# Mutating a minibinder against a mycobacterial thioesterase

The target was a thioesterase from Mycobacterium.

Target sequence: MTSPAYDFSQYRPEAASPEFVEYVQSLRELQDATQSANPDAAVWTEAATQLRRLTTILTQNRAPATRAPAGRDAALPGFGNPLIPAFTIHTTSAKGVVLQGKFGRFYHGAHDVVLGGALPLLFDWHFALTIDAAGRPISRTAYLHVDYADYVLTDTPLQATARIDVIEGRKTFLSAELTRSNDTTTLAKATALMIALRTHQR

Starting binder: GGNFYYRYLASTPEGVKLALERFKEIFALNLPYFKLDTPEQQKKFKKLLAAMKKAAKTKDRDDFLKVLDLWNDFVYDN

The two are predicted to dock like this:
Amino acid sequence: MTSPAYDFSQYRPEAASPEFVEYVQSLRELQDATQSANPDAAVWTEAATQLRRLTTILTQNRAPATRAPAGRDAALPGFGNPLIPAFTIHTTSAKGVVLQGKFGRFYHGAHDVVLGGALPLLFDWHFALTIDAAGRPISRTAYLHVDYADYVLTDTPLQATARIDVIEGRKTFLSAELTRSNDTTTLAKATALMIALRTHQR
Amino acid sequence: GGNFYYRYLASTPEGVKLALERFKEIFALNLPYFKLDTPEQQKKFKKLLAAMKKAAKTKDRDDFLKVLDLWNDFVYDN
């Protein structure tokens, strides 16, 4: 018997309601707009007031993490988790997962260049999907190494390709590349070691 | 993990058929790494095989979901 804190069997996929789909899309658009907006102070004051009111409404409707809709709909960009860059699954197999999507303005670092830290975020999520697609147990990332070969631009269609390289007991070694959708030139590469959780950690 | 994507596919009859085909690939990928040294491991493996044969024949959603549950039980302890 696993402890309640480690029981991941309750995390099930669930199609998001149309209302949640609209909400999370609007949130992503707001995040992007925030990165490009410089209105008068009164606009910021009103925006903050509206956001605090919205936050209160959502807080009054809390649900256990296992029942919240974010991250549970595999048809949505980032599975509906607004933390995750807006990538969707293009193809899956037991050996690999291909994603397509783009980084919105929210993830910019300098000018139109994606912040370097956003790439490990995407790769880590991508490797977790690849572990799942391979039927491997839920795993934790032991290390993640990212090679930054070229700048990644916001709002540019991208493709990420991840694969299992080696399985060694509880260890799974993975690699991935990020390219523009119309280009085979590598923008970034990643490798990772993921380790299957033991029963009591699940 | 936990077969999240395959549970997602199993929401439609067409998805169940696709998931069953992909599960053959999962089985083949992981088979060389199975440990079948103990009576408990062998018992779980036999239950898994039986469930897989049934689901392949019936292509029924509930039969496939049983395979996923037994897969998780087997793989996590292995």

Every structure and effect described here was computed, not measured.

## Step 1: Y5->I, I26->A and Y76->E

The variant with Y5->I, I26->A and Y76->E was predicted to bind better than the starting design. In the binder's first helix, Y5 had rested against target A74, I89 and T92. The smaller I5 met target L129 instead and kept the backbone hydrogen bond to target D132.

In helix 2, A26 only grazed target A134 and G135, where I26 had packed. In helix 4, E76 gave up the tyrosine's contacts with target P137, I138 and R202 for a backbone hydrogen bond to target T199. No single mutation could be credited, and all three went into the new parent, the design on which the next step was built.

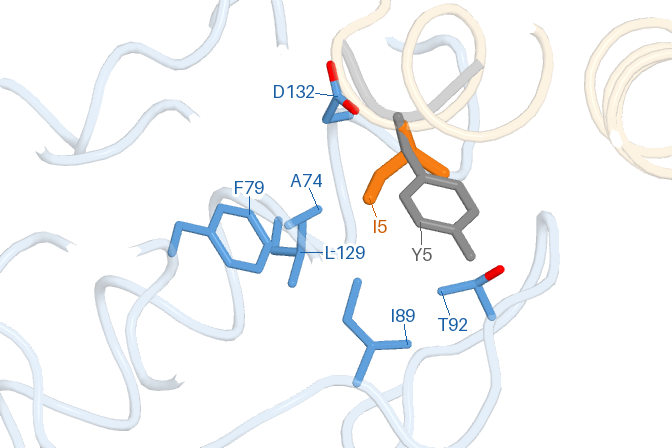
Y5->I near target A74, I89, T92, L129 and D132, with the old side chain gray, the new one orange and target residues blue. In every panel, a dashed line is a polar contact in that particular model; the description keeps to bonds found in a majority of the models.

## Step 2: R22->L

The takeaway for R22->L was that predicted binding improved. The helix 2 arginine had hydrogen-bonded to the backbone of target T92 and touched S93. Leucine lost that bond but lay along target T92, S93 and A94, suggesting that this stretch suited a compact hydrophobic group better than a long, charged one.

Nearby, binder E25 gained a hydrogen bond to the backbone of target A94, while binder A26 and L29 settled against target A134. This became the parent.

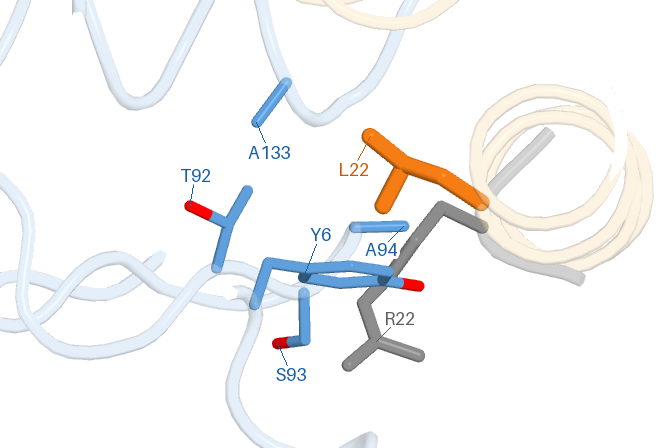
R22->L beside target T92, S93 and A94.

## Step 3: F4->D, L9->Y and T12->F

The variant combining F4->D, L9->Y and T12->F showed far poorer predicted binding and was dropped. In helix 1, F4 had pressed its ring against target R72 and F79, whereas aspartate kept only the backbone bond to target D132. Binder Y9 just brushed target T92, and loop position 12 had no lasting contact before or after. Losing the aromatic packing was the likeliest cause, though it was not tested alone.

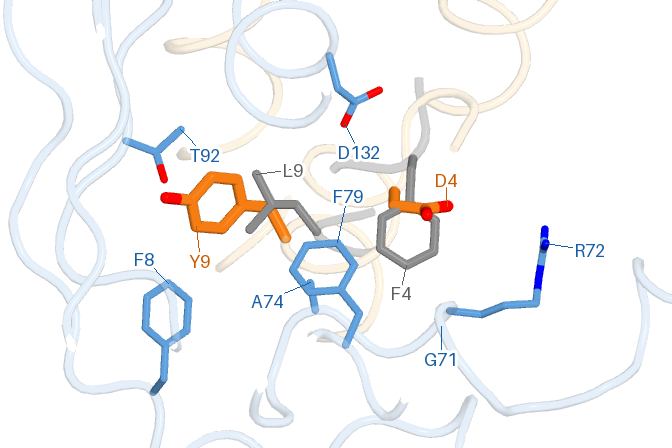
F4->D and L9->Y with target R72, F79, T92 and D132.

## Step 4: F4->Y and L22->V

Following F4->Y and L22->V, modelled binding was sharply reduced, so the parent stayed. Tyrosine kept the phenylalanine's contacts, reached target Y11 and P13, and hydrogen-bonded to the Y11 backbone. The shorter valine held on to target S93 but lost T92 and A94, and binder L29 also came away from A94. That thinner packing may have outweighed the new bond, although a cost from the added hydroxyl could not be excluded.

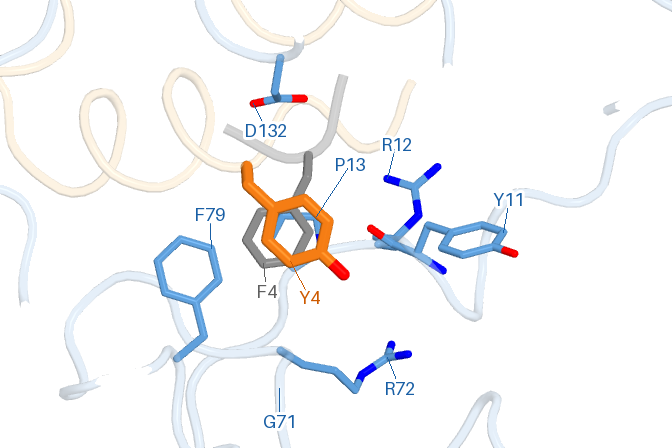
F4->Y among target Y11, P13, R72 and F79.

## Step 5: Y6->H and A26->I

With Y6->H and A26->I, predicted affinity fell steeply, and neither was kept. In helix 1, histidine still touched target A133 but lacked the tyrosine's hydrogen bond to its backbone. Isoleucine restored bulk against target A134 and G135, while binder L22 lost target S93 and binder W71 stopped packing against G135. The missing bond, crowding at position 26, or both could have been responsible.

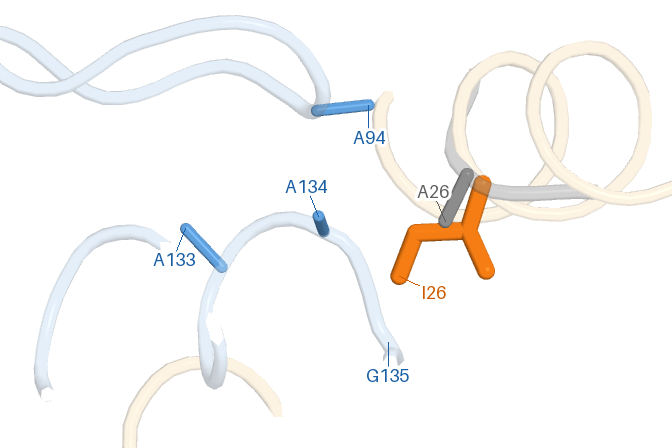
A26->I facing target A94, A133, A134 and G135.

## Step 6: W71->S

Carrying W71->S, the modelled complex appeared about as stable as the parent's. The helix 4 tryptophan had leaned on target G135 and hydrogen-bonded to its backbone. Serine made no persistent contact, and binder V75 also slipped off target P137. These interactions apparently added little, but with no gain from removing them, W71 stayed.

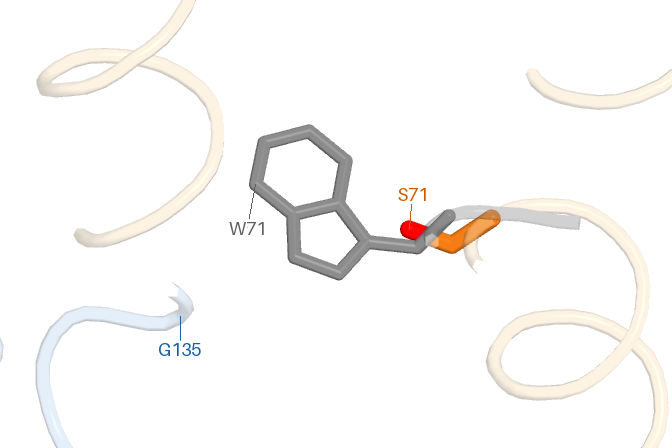
W71->S next to target G135.

## Step 7: R7->K

The R7->K variant was expected to bind about as well as the parent, and was not adopted. The helix 1 arginine had only skimmed target P13, and lysine found no regular partner. A few contacts came and went elsewhere, but keeping the same charge at the rim of the interface seemed to matter little.

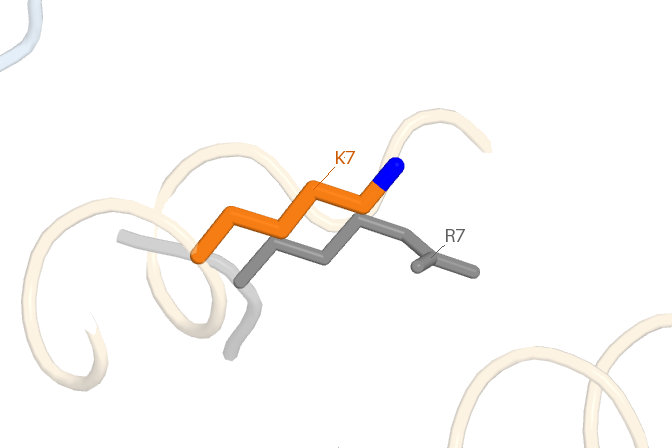
R7->K, with no target residue near enough to draw.

## Step 8: Y8->E and E76->Y

For Y8->E with E76->Y, the takeaway was that predicted binding held steady. In helix 1, Y8 had covered target P13, A74 and A75. Glutamate retained only A74 and put a negative charge near target D73. Meanwhile, Y76 replaced a hydrogen bond to target T199 with broad packing that included target P137, I138 and L197, plus a bond to the I138 backbone. A loss at one site may have cancelled a gain at the other. The parent was unchanged.

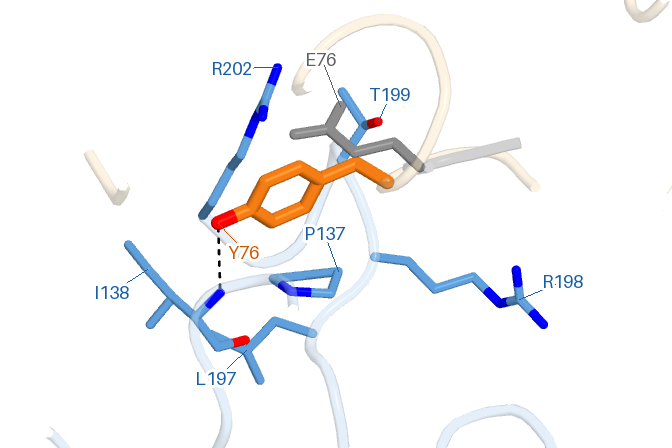
E76->Y with target P137, I138, L197, R198, T199 and R202.

## Step 9: Y6->W

The Y6->W variant showed much poorer computed binding and was set aside. Tryptophan still hydrogen-bonded to the backbone of target A133, but its packing moved from A133 to target G135. Since this mutation came alone, the bond was evidently not enough. The site probably also depended on the size and placement of the tyrosine ring.

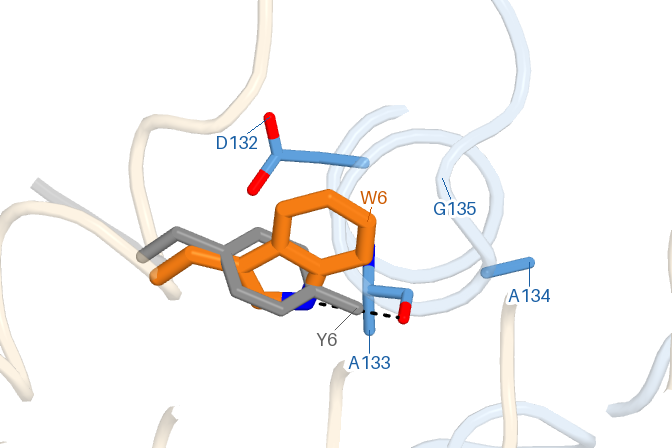
Y6->W alongside target D132, A133, A134 and G135.

## Step 10: L22->F

Following L22->F, predicted binding was greatly reduced, and leucine stayed. Phenylalanine kept the contacts with target T92, S93 and A94 and added the target's Y6 and A133, so lost contacts did not explain the result. One possibility was that the rigid ring was too large to sit comfortably between helix 2 and the target.

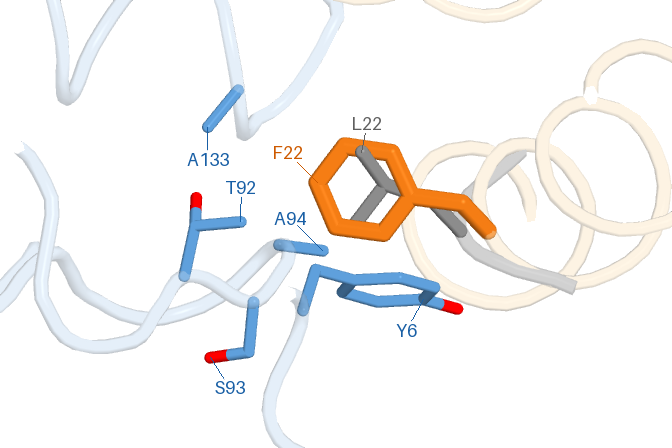
L22->F against target Y6, T92, S93, A94 and A133.

## Step 11: S11->L and N30->Y

With S11->L and N30->Y, the binder's expected affinity fell, and the pair was discarded. L11 gave helix 1 a new contact with target E14. In helix 2, N30 had hydrogen-bonded to target R136 and the backbone of A134, while tyrosine merely rested against R136. Giving up a small amide with well-placed polar partners was a plausible cost, although the mutations were not separated.

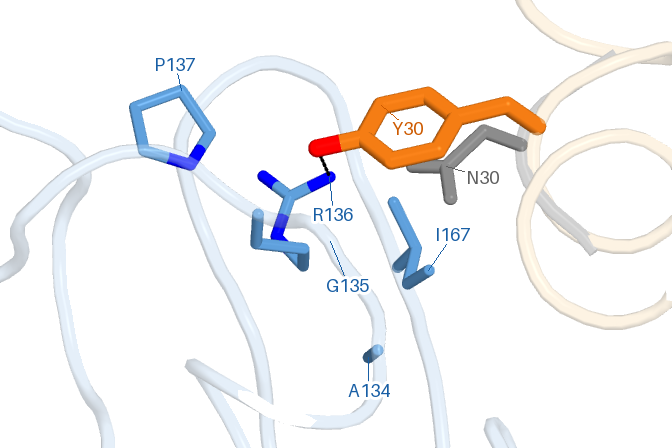
N30->Y near target A134, G135 and R136.

## Step 12: Y8->K, L22->I and E76->Y

Carrying Y8->K, L22->I and E76->Y, the predicted complex looked less stable, so the parent remained. K8 touched target A74 and A75 but not P13. I22 met the same residues as leucine, yet binder L29 lost target A94 and A134, perhaps because the different branching shifted helix 2. This time Y76 engaged target T199 and R202 without reaching P137 or I138. Any of the three could have contributed.

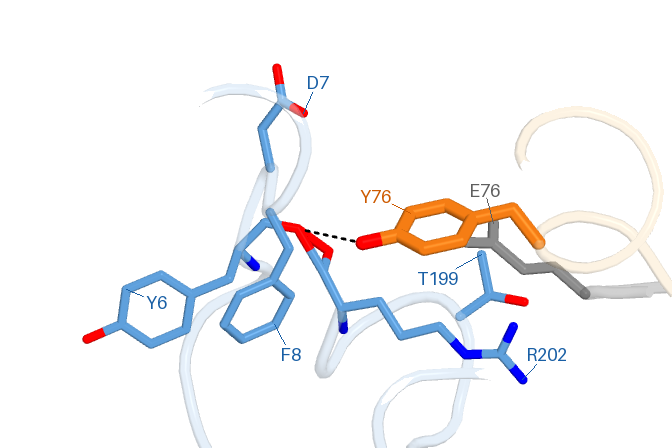
E76->Y with target F8, T199 and R202.

## Step 13: Y8->K, E21->K and A26->V

The variant with Y8->K, E21->K and A26->V was predicted to bind far worse and went no further. It could not be placed reliably on the target, so its contacts were unknown. In the parent, Y8 had covered target P13, A74 and A75, A26 had sat against target A134, and E21 in helix 2 had lacked a consistent partner. Extra bulk at position 26 was one suspect, as in step 5.

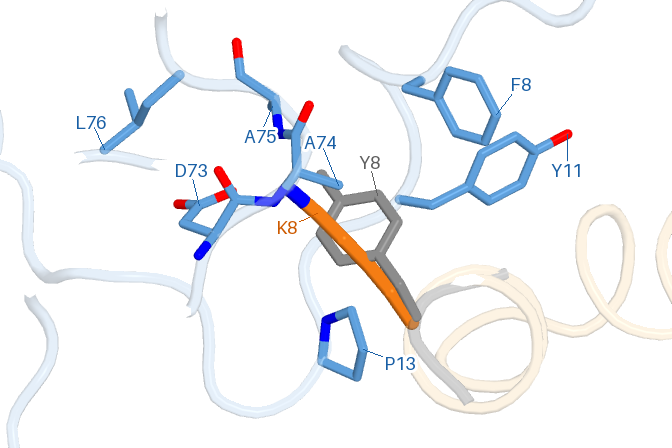
Y8->K near target P13, D73, A74 and A75, with the variant overlaid on the parent's pose.

## Step 14: Q41->N and E76->Y

The takeaway for Q41->N with E76->Y was improved predicted binding. Position 41, in helix 3, made no sustained target contact with either side chain. Where E76 had offered a hydrogen bond to target T199, Y76 nestled against target F8, P137 and I138, bonded to the I138 backbone, and held T199 through its own backbone. Binder D77 gained a bond to T199 too.

The restored tyrosine was the more likely source of the gain, though an indirect effect of N41 remained possible. Both entered the new parent.

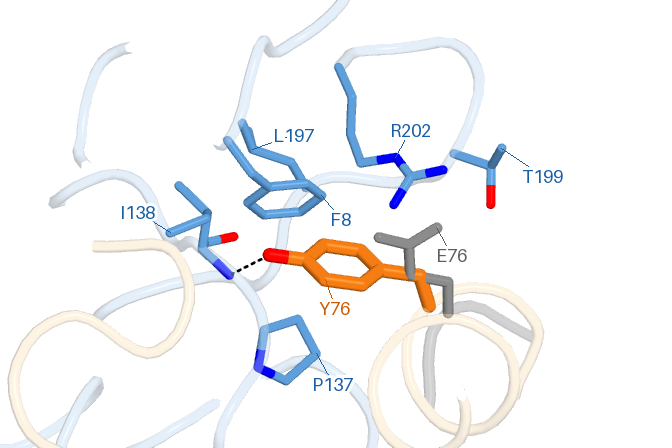
E76->Y among target F8, P137, I138 and T199.

## Step 15: N3->F, Y8->K and F23->M

The variant with N3->F, Y8->K and F23->M showed far poorer modelled binding and was not kept. In the binder's opening loop, F3 preserved the backbone bond to target D132 and added contact with G135. K8 left target P13 but touched A75 and formed a salt bridge with D73. Position 23, in helix 2, had no stable target contact in either form.

These contacts did not explain so large a drop. Replacing F23 might have disturbed the binder's own fold.

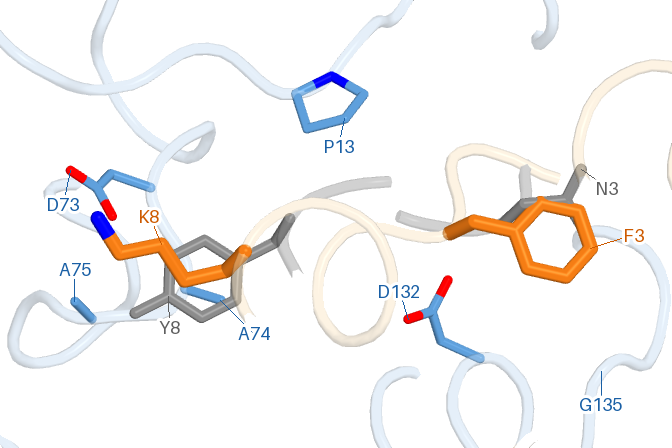
Y8->K and N3->F with target P13, D73, A74, D132 and G135.

## Step 16: R7->V, Y8->Q and A26->G

Following R7->V, Y8->Q and A26->G, computed binding was heavily reduced, and the parent stood. No trustworthy arrangement of the complex emerged. In the parent, R7 and Y8 had touched target P13, Y8 had also met target A74, and A26 had rested on target A134. Valine and glycine both favor helices less than the residues they replaced, so weaker helices may have compounded any lost packing.

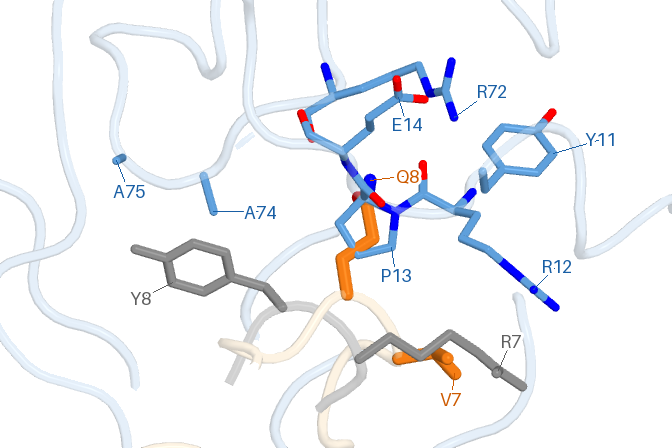
Y8->Q and R7->V near target R12, P13 and A74, with the variant overlaid on the parent's pose.

## What this target wants from a binder

The best design came from step 14. It had a confidently modelled interface and was predicted to bind far better than the start. It carried Y5->I, R22->L, I26->A and Q41->N, with position 76 back at its original tyrosine.

Final binder: GGNFIYRYLASTPEGVKLALELFKEAFALNLPYFKLDTPENQKKFKKLLAAMKKAAKTKDRDDFLKVLDLWNDFVYDN

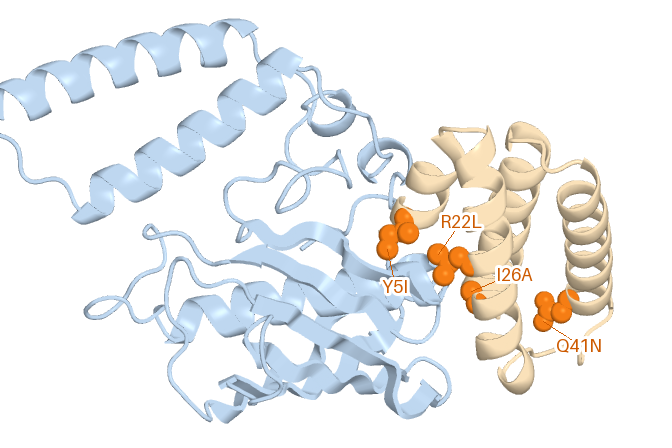
The final complex, with the target pale blue, the binder pale orange and side chains that differ from the start as orange spheres.

The predictions favored a close fit around target D132 to G135. The backbone of binder positions 3 to 5 bonded to D132, flanked by an aromatic F4 against target R72 and F79 and a hydrophobic I5 against target I89 and T92. Binder Y6 both packed against and bonded to target A133. An aromatic Y8 over target P13 and A74 also seemed useful, though it was never changed alone.

On helix 2, the clearest preference was a medium-sized hydrophobic leucine at position 22, along target T92 to A94. Combined mutations also pointed to a small alanine at 26 and a hydrogen-bonding asparagine at 30, with a helix 4 tyrosine at 76 against target P137 and I138. Binder positions 7 and 71 tolerated lysine and serine, respectively.

The predictions argued against oversized rings at binder positions 6 and 22 and, less directly, against aspartate at 4 or a move away from alanine at 26. Extra contacts, even a salt bridge, did not guarantee better predicted binding.